# A minibinder against adenine phosphoribosyltransferase

The target was adenine phosphoribosyltransferase from Micrococcaceae.

Target sequence: MITFPSDADSIAYARSLIRTIADYPKPGVQFRDITPLLADGQAMQTVAEALISQANSEFDVVAGVEARGFIFAGAAAAVCGRGMVPIRKQGKLPMPAHRLAYDKEYGHDALEVSPELEAGMRVLLIDDILATGGTLKAGAELMRLAGAELASIGVVMELQGLGGRTVVQETKALFSL

Starting binder sequence: QLTPEEEKARRVLFSFVDDVAKYGEYDDESEELAEEFLDYVEKNGNVFPEDAVEYLKKILKKN

The two are predicted to dock like this:
Amino acid sequence: MITFPSDADSIAYARSLIRTIADYPKPGVQFRDITPLLADGQAMQTVAEALISQANSEFDVVAGVEARGFIFAGAAAAVCGRGMVPIRKQGKLPMPAHRLAYDKEYGHDALEVSPELEAGMRVLLIDDILATGGTLKAGAELMRLAGAELASIGVVMELQGLGGRTVVQETKALFSL
Amino acid sequence: QLTPEEEKARRVLFSFVDDVAKYGEYDDESEELAEEFLDYVEKNGNVFPEDAVEYLKKILKKN
Repeated sequence: MITFPSDADSIAYARSLIRTIADYPKPGVQFRDITPLLADGQAMQTVAEALISQANSEFDVVAGVEARGFIFAGAAAAVCGRGMVPIRKQGKLPMPAHRLAYDKEYGHDALEVSPELEAGMRVLLIDDILATGGTLKAGAELMRLAGAELASIGVVMELQGLGGRTVVQETKALFSL
Repeated sequence: QLTPEEEKARRVLFSFVDDVAKYGEYDDESEELAEEFLDYVEKNGNVFPEDAVEYLKKILKKN
């Protein structure tokens, strides 16, 4: 089991780099901007290691959800010596192996995963933010549809007050805002 | 188990609210669908997370 020592000050510093922009893109929204976190190399290292340690599970591969989940999934995979497979909205992967469609009648979201995700693999599923939980729930369902074992689900932050925790109860979050 | 109408409403909630909250993005079509979702909830009762519905009301009803 891969784990990294963590330092409460380094975690708190990484948290401090998440910027809040009021009333963006609409009045009443408190937008959580991760750009300052992305720009800080030590904070990115801290977050990548923390995502691995909080999984507290054996896994073979990291699955990252588009678009910003790729950043954290890729970083986590690299620091622990595992590979990363992308999960994307339909039509974005050049060679999808599995697809979970929501509703084609309205043209809304299906998720696809690349063929490097193989049946029997244990997966650490990573996204950047747990908001309503819809995308992350669909990603988790897609992993199971592909015959993979979902070892853990991790996000950098969960947004309180959007109900995502009730939709994907087992998600582990570094920060709760 | 959600009805077909409840499943449609769930997709609207997840798509629009997530796009706004995660990416700071939305378009007119998704906003119209979100308004239909609120009408559905008003007429049929809310079976979805109350906080997410209140968030949606806030971002659709404010200036």

All structures and binding changes described here were computed predictions, not measurements.

## Helix 1 and the target's loops

The first mutant had aspartate in place of Ser15 and lysine in place of Leu33, and the predicted effect on binding, judged against the starting design, was an improvement. The contacts did not explain it. Ser15 had only grazed the target's His108, the new aspartate sat near the like charge of target Asp109, and position 33, on helix 2, made no lasting contact either way. This mutant became the current lead.

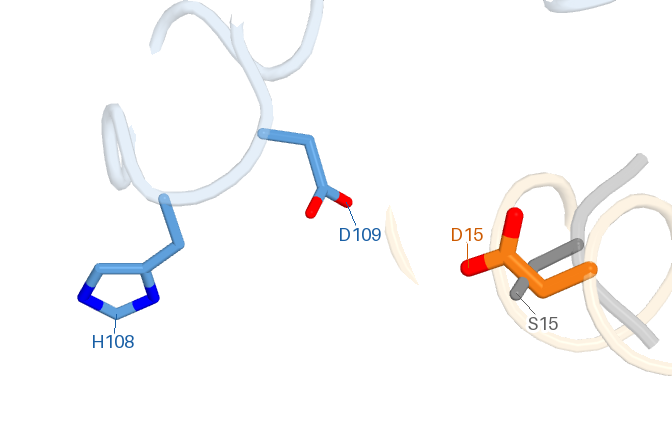
Aspartate (orange) in place of Ser15 (gray), with target His108 and Asp109 in blue. Throughout, dashed lines are the polar contacts of just the one model drawn; the discussion ignores those that don't recur across predictions.

Arginine in place of Ala21, with alanine in place of Glu25, was predicted to reduce affinity sharply, and the pair was dropped. Ala21 had lain lightly against target Phe31, Leu159 and Leu162, while Glu25 had brushed target Pro25. The mutant could not be placed reliably, perhaps because a long, charged side chain suited that hydrophobic spot poorly.

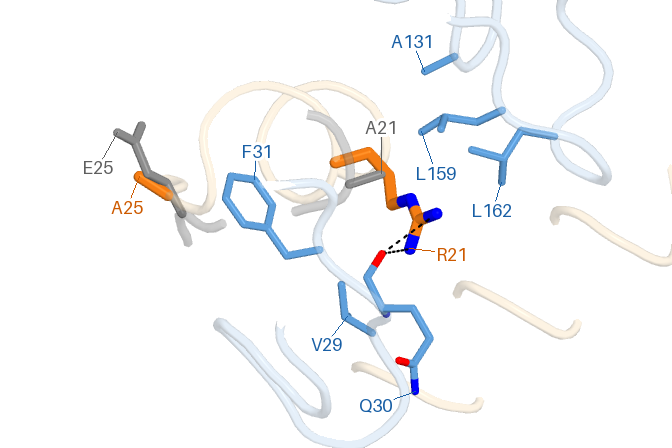
Arginine in place of Ala21 and alanine in place of Glu25, with target Val29, Phe31, Leu159 and Leu162.

With phenylalanine in place of Lys22 and leucine in place of Tyr55, the binder was expected to hold the target far more loosely. Lys22 had formed salt bridges with target Asp127 and Asp128, hydrogen-bonded to the backbone of Ile129, and rested against Ile129 and Ala131. Tyr55, on helix 3, had leaned on target Leu162. No dependable pose emerged. Losing the charge was a plausible cause, though the substitutions were not separated, and neither was kept.

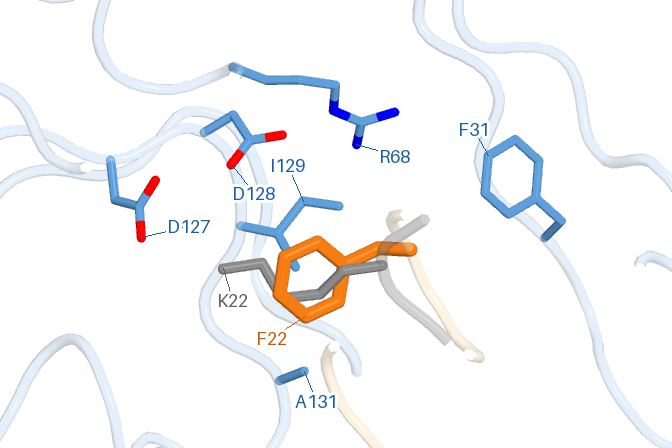
Phenylalanine in place of Lys22, with target Arg68, Asp127, Asp128 and Ile129.

Modelled binding also deteriorated greatly with tryptophan in place of Lys22 and threonine in place of Lys58, so the current lead stood. Again the binding mode was uncertain. An indole cannot pair with carboxylates as lysine does, and threonine may have been too short to reproduce the hydrogen bond from Lys58 to the backbone of target Gly28.

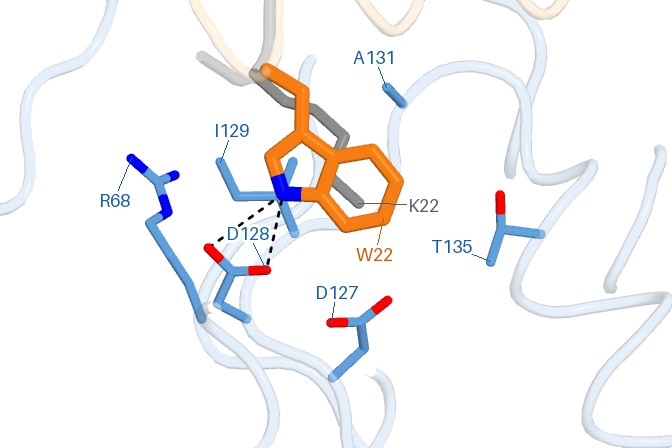
Tryptophan in place of Lys22, with target Asp127, Asp128, Ile129 and Thr135.

The next mutant combined leucine in place of Arg10, tyrosine in place of Arg11 and isoleucine in place of Asp18. The computed effect was a large reduction in binding, with no trustworthy pose, and it was discarded. Arg10 had hardly reached target Tyr102, but Arg11 had formed salt bridges with target Asp103 and Asp109, and Asp18 had hydrogen-bonded to target Thr132, including its backbone. Giving up those polar interactions probably mattered most.

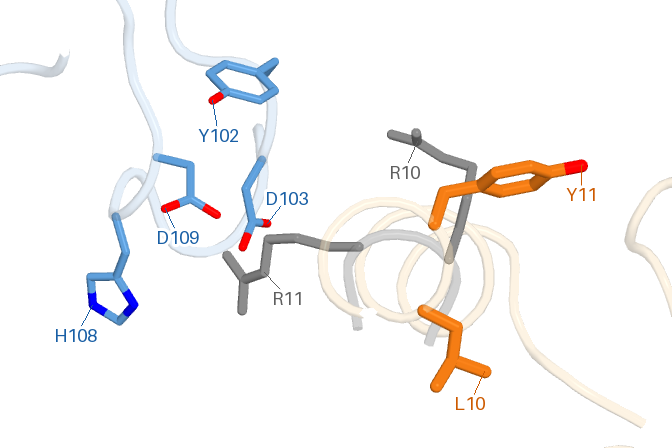
Tyrosine in place of Arg11 and leucine in place of Arg10, laid onto the earlier design's pose, with target Tyr102, Asp103 and Asp109.

## Around target Leu162 and Thr132

Histidine in place of Gln1, with glutamate in place of Ala52, was predicted to reduce affinity relative to the current lead and was not retained. Position 1 stayed clear of any steady contact. Ala52 had skimmed target Gly161 and Leu162, and glutamate skimmed only the leucine, apparently bringing a charge without a partner. Elsewhere, binder Arg11 lost its salt bridge to target Asp109, and binder Phe14 came away from target Gly134.

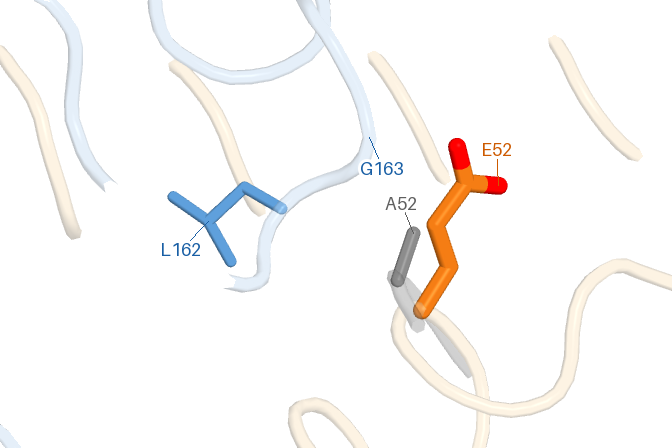
Glutamate in place of Ala52, with target Leu162 and Gly163.

As for glycine in place of Asp18, phenylalanine in place of Tyr26 and glycine in place of Lys61, this mutant bound more loosely in the model and was set aside. Gly18 lacked the aspartate's hydrogen bonds to target Thr132, and glycine also tends to destabilize helices. Phe26 still lay against target Pro25 and Lys26, while position 61 lost its contact with target Pro27. Any of these substitutions could have contributed.

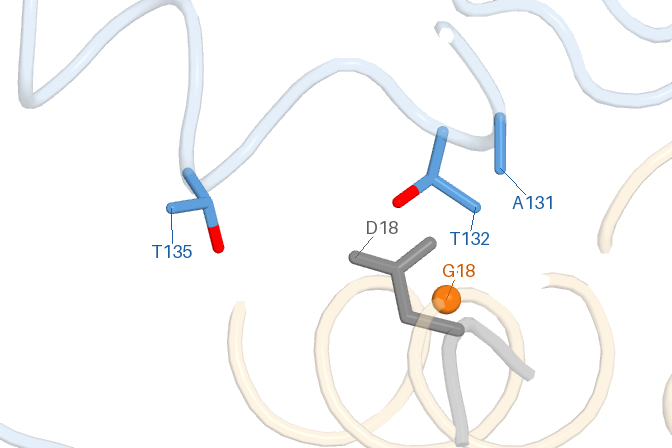
Glycine in place of Asp18, with target Ala131, Thr132 and Thr135.

Predicted binding deteriorated with serine in place of Lys22 and glycine in place of Ala52, leaving the current lead unchanged. Serine kept the main-chain hydrogen bond to target Arg68 but lost the salt bridges and packing, and Gly52 merely brushed target Leu162. Small and aromatic replacements had now both fared poorly at position 22, suggesting a need for lysine's reach and charge, although each came with another substitution.

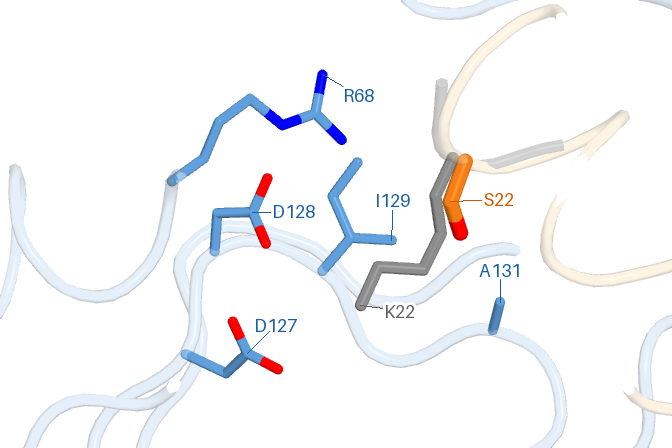
Serine in place of Lys22, with target Arg68, Asp127 and Asp128.

The predicted effect of lysine in place of Ala21, with glutamate in place of Asp51, was a large reduction in binding, and neither went forward. Lys21 actually gained contacts, lying along target Leu159 and Leu162 and hydrogen-bonding to the backbone of target Gln30. However, Glu51 held target Gly161 without Leu162, and binder Lys58 lost its bond to target Gly28. As with arginine at 21, fitting a long cation among hydrophobic residues may have cost more than it returned.

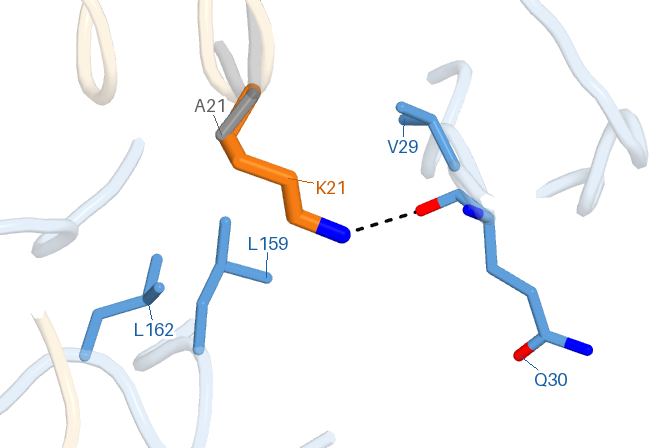
Lysine in place of Ala21, with target Val29, Gln30, Leu159 and Leu162.

## Beside target Tyr106 and Pro25

Arginine in place of Lys8, on its own, was predicted to enhance affinity, and this mutant became the current lead. Early in helix 1, the lysine had only glanced off target Tyr106, whereas arginine packed against it. The flat guanidinium group probably offered the ring a better surface, and the gain came despite binder Arg10 now lying near the like charge of target Lys137.

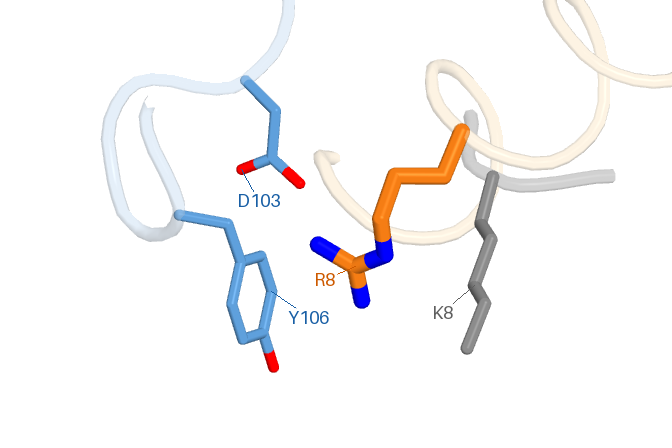
Arginine in place of Lys8, with target Asp103 and Tyr106.

With lysine back in place of Arg8, glycine in place of Pro49 and histidine in place of Lys58, looser binding was predicted, so the current lead stayed. The contacts showed little amiss: Lys8 rested on target Asp103 and Tyr106, His58 kept the bond to target Gly28, and position 49 remained unengaged. Undoing the arginine gain was a likely contributor.

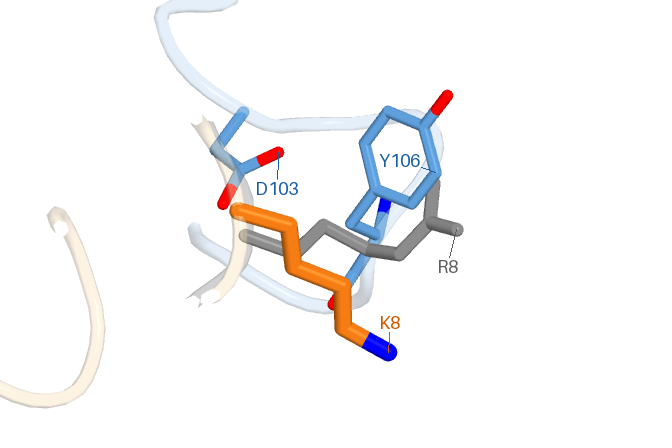
Lysine in place of Arg8, with target Asp103 and Tyr106.

Computed binding deteriorated with phenylalanine alone in place of Tyr26, in the loop after helix 1, and tyrosine was retained. Both rings sat against target Pro25 and Lys26, so the hydroxyl had no evident direct role. Binder Val20 lost its packing with target Val29 while binder Arg8 gained a salt bridge to target Glu105, hinting at a shift in how the binder sat.

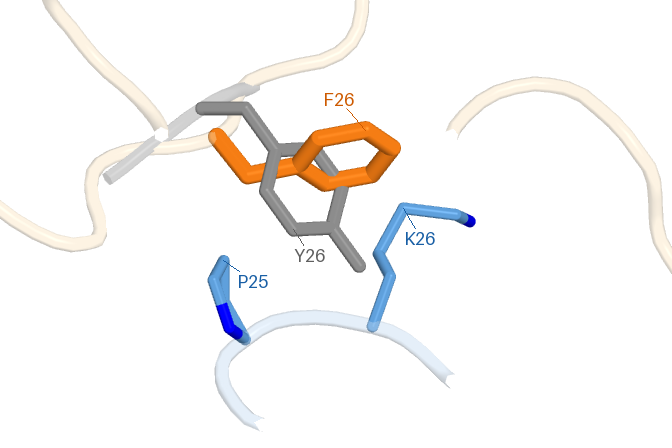
Phenylalanine in place of Tyr26, with target Pro25 and Lys26.

## The surface around target Thr132 and Val167

Phenylalanine in place of Asp18, alanine in place of Tyr23 and phenylalanine in place of Tyr55 together gave a large predicted reduction in binding and were rejected. The mutant found no convincing pose. A phenyl ring at 18 could not supply the aspartate's hydrogen bonds to target Thr132, and alanine presumably gave up the packing of Tyr23 against target Arg68. Position 55, previously against target Leu162, lost only a hydroxyl.

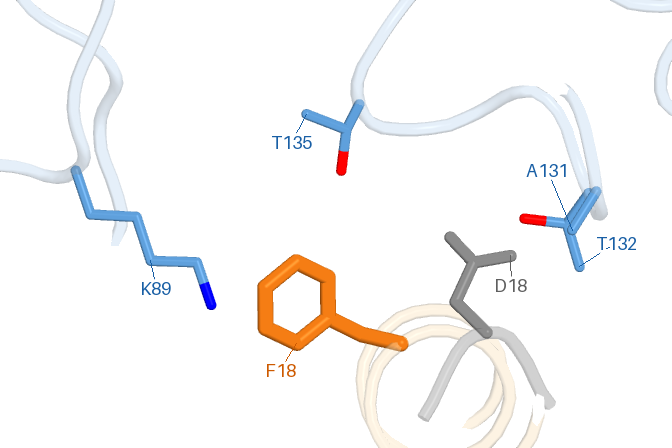
Phenylalanine in place of Asp18, laid onto the earlier design's pose, with target Lys89, Ala131, Thr132 and Thr135.

Glycine in place of Asp18, now with leucine in place of Ile59, was predicted to reduce affinity greatly, and the current lead was kept. The aspartate's bonds to target Thr132 vanished again, and a new one from the backbone of binder Phe14 apparently did not compensate. On helix 3, Leu59 only grazed target Val29, where isoleucine had packed.

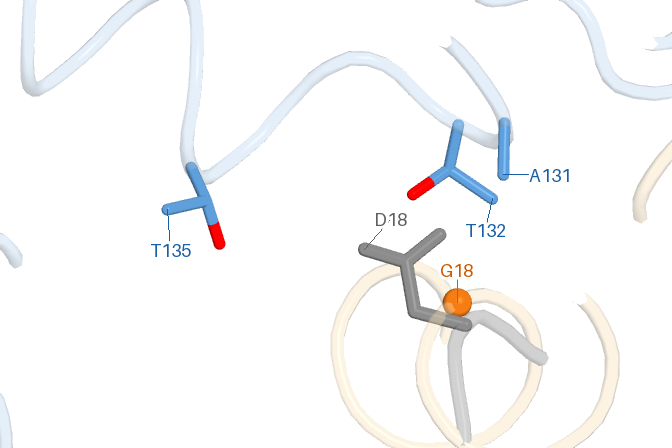
Glycine in place of Asp18, beside target Ala131, Thr132 and Thr135.

With tryptophan in place of Ala9, leucine in place of Phe37 and methionine in place of Pro49, the binder was expected to bind more tightly, and all three entered the current lead. Positions 9 and 37 had no persistent target contact before or after. Met49, unlike the proline, reached from its loop to target Thr132, Gly163 and Val167. That flexible, nonpolar side chain was the most visible explanation, though effects of the others on the fold could not be excluded.

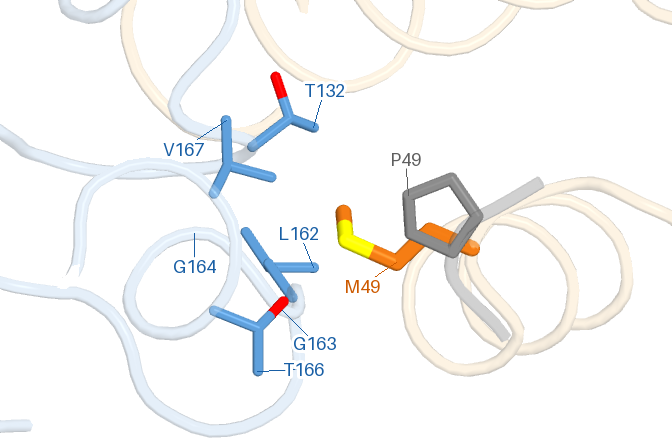
Methionine in place of Pro49, with target Thr132, Gly163 and Val167.

Modelled binding deteriorated greatly with leucine in place of Phe14 and valine in place of Tyr23, and neither was adopted. Phe14 had spanned target Thr132, Gly134 and Val167, but leucine reached only Thr132. Val23 scarcely met target Arg68, and binder Glu31 lost its salt bridge to target Lys26. The smaller side chains probably left bare some surface that the rings had covered.

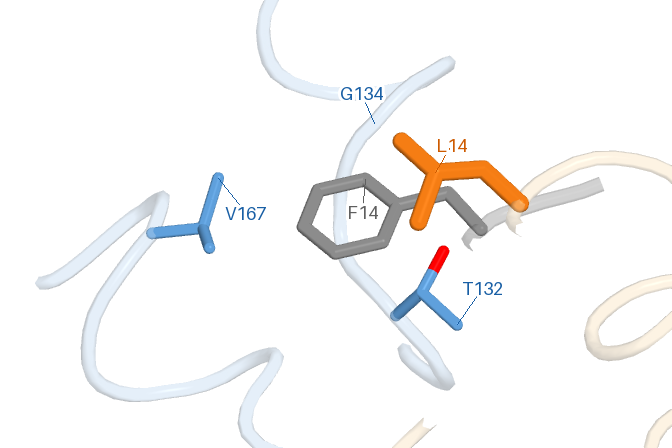
Leucine in place of Phe14, with target Thr132, Gly134 and Val167.

## The interface as a whole

The best design carried Arg8, Trp9, Asp15, Lys33, Leu37 and Met49. It was predicted to bind far better than the starting design, and its interface was modelled with confidence.

Final binder sequence: QLTPEEERWRRVLFDFVDDVAKYGEYDDESEEKAEELLDYVEKNGNVFMEDAVEYLKKILKKN

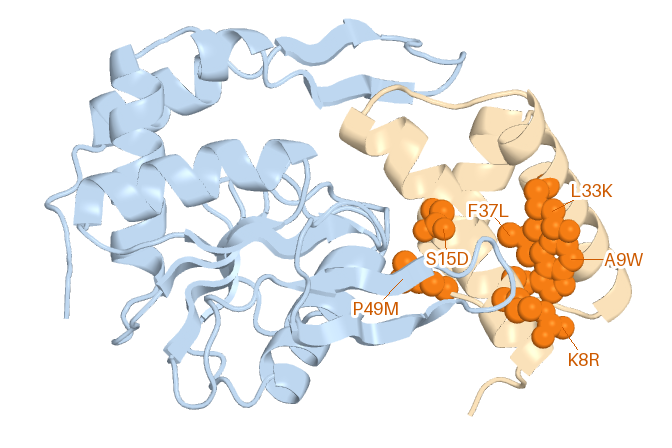
The final complex, with the target pale blue, the binder pale orange and side chains that differ from the start as orange spheres.

The predictions favored an interface carried by helix 1: lysine at 22 for target Asp127 and Asp128, aspartate at 18 for target Thr132, and arginine at 11 beside target Asp103. They also favored aromatic rings at 14 and 23, and methionine at 49 joining Phe14 against target Val167. Along the target's Pro25 to Val29 stretch, the best design retained Val20, Tyr26, Glu31, Lys58 and Ile59, while its Val17, Asp51 and Tyr55 met target Leu162.

Only two preferences were isolated by single substitutions: tyrosine over phenylalanine at 26, and arginine over lysine at 8, where the arginine finally paired with target Glu105. The rest were inferred from combinations. On that evidence, the predictions argued against long, charged residues in place of the alanines at 21 and 52, against smaller side chains at 14 and 23, and above all against trading Asp18 or Lys22 for uncharged residues, whether bulky or small.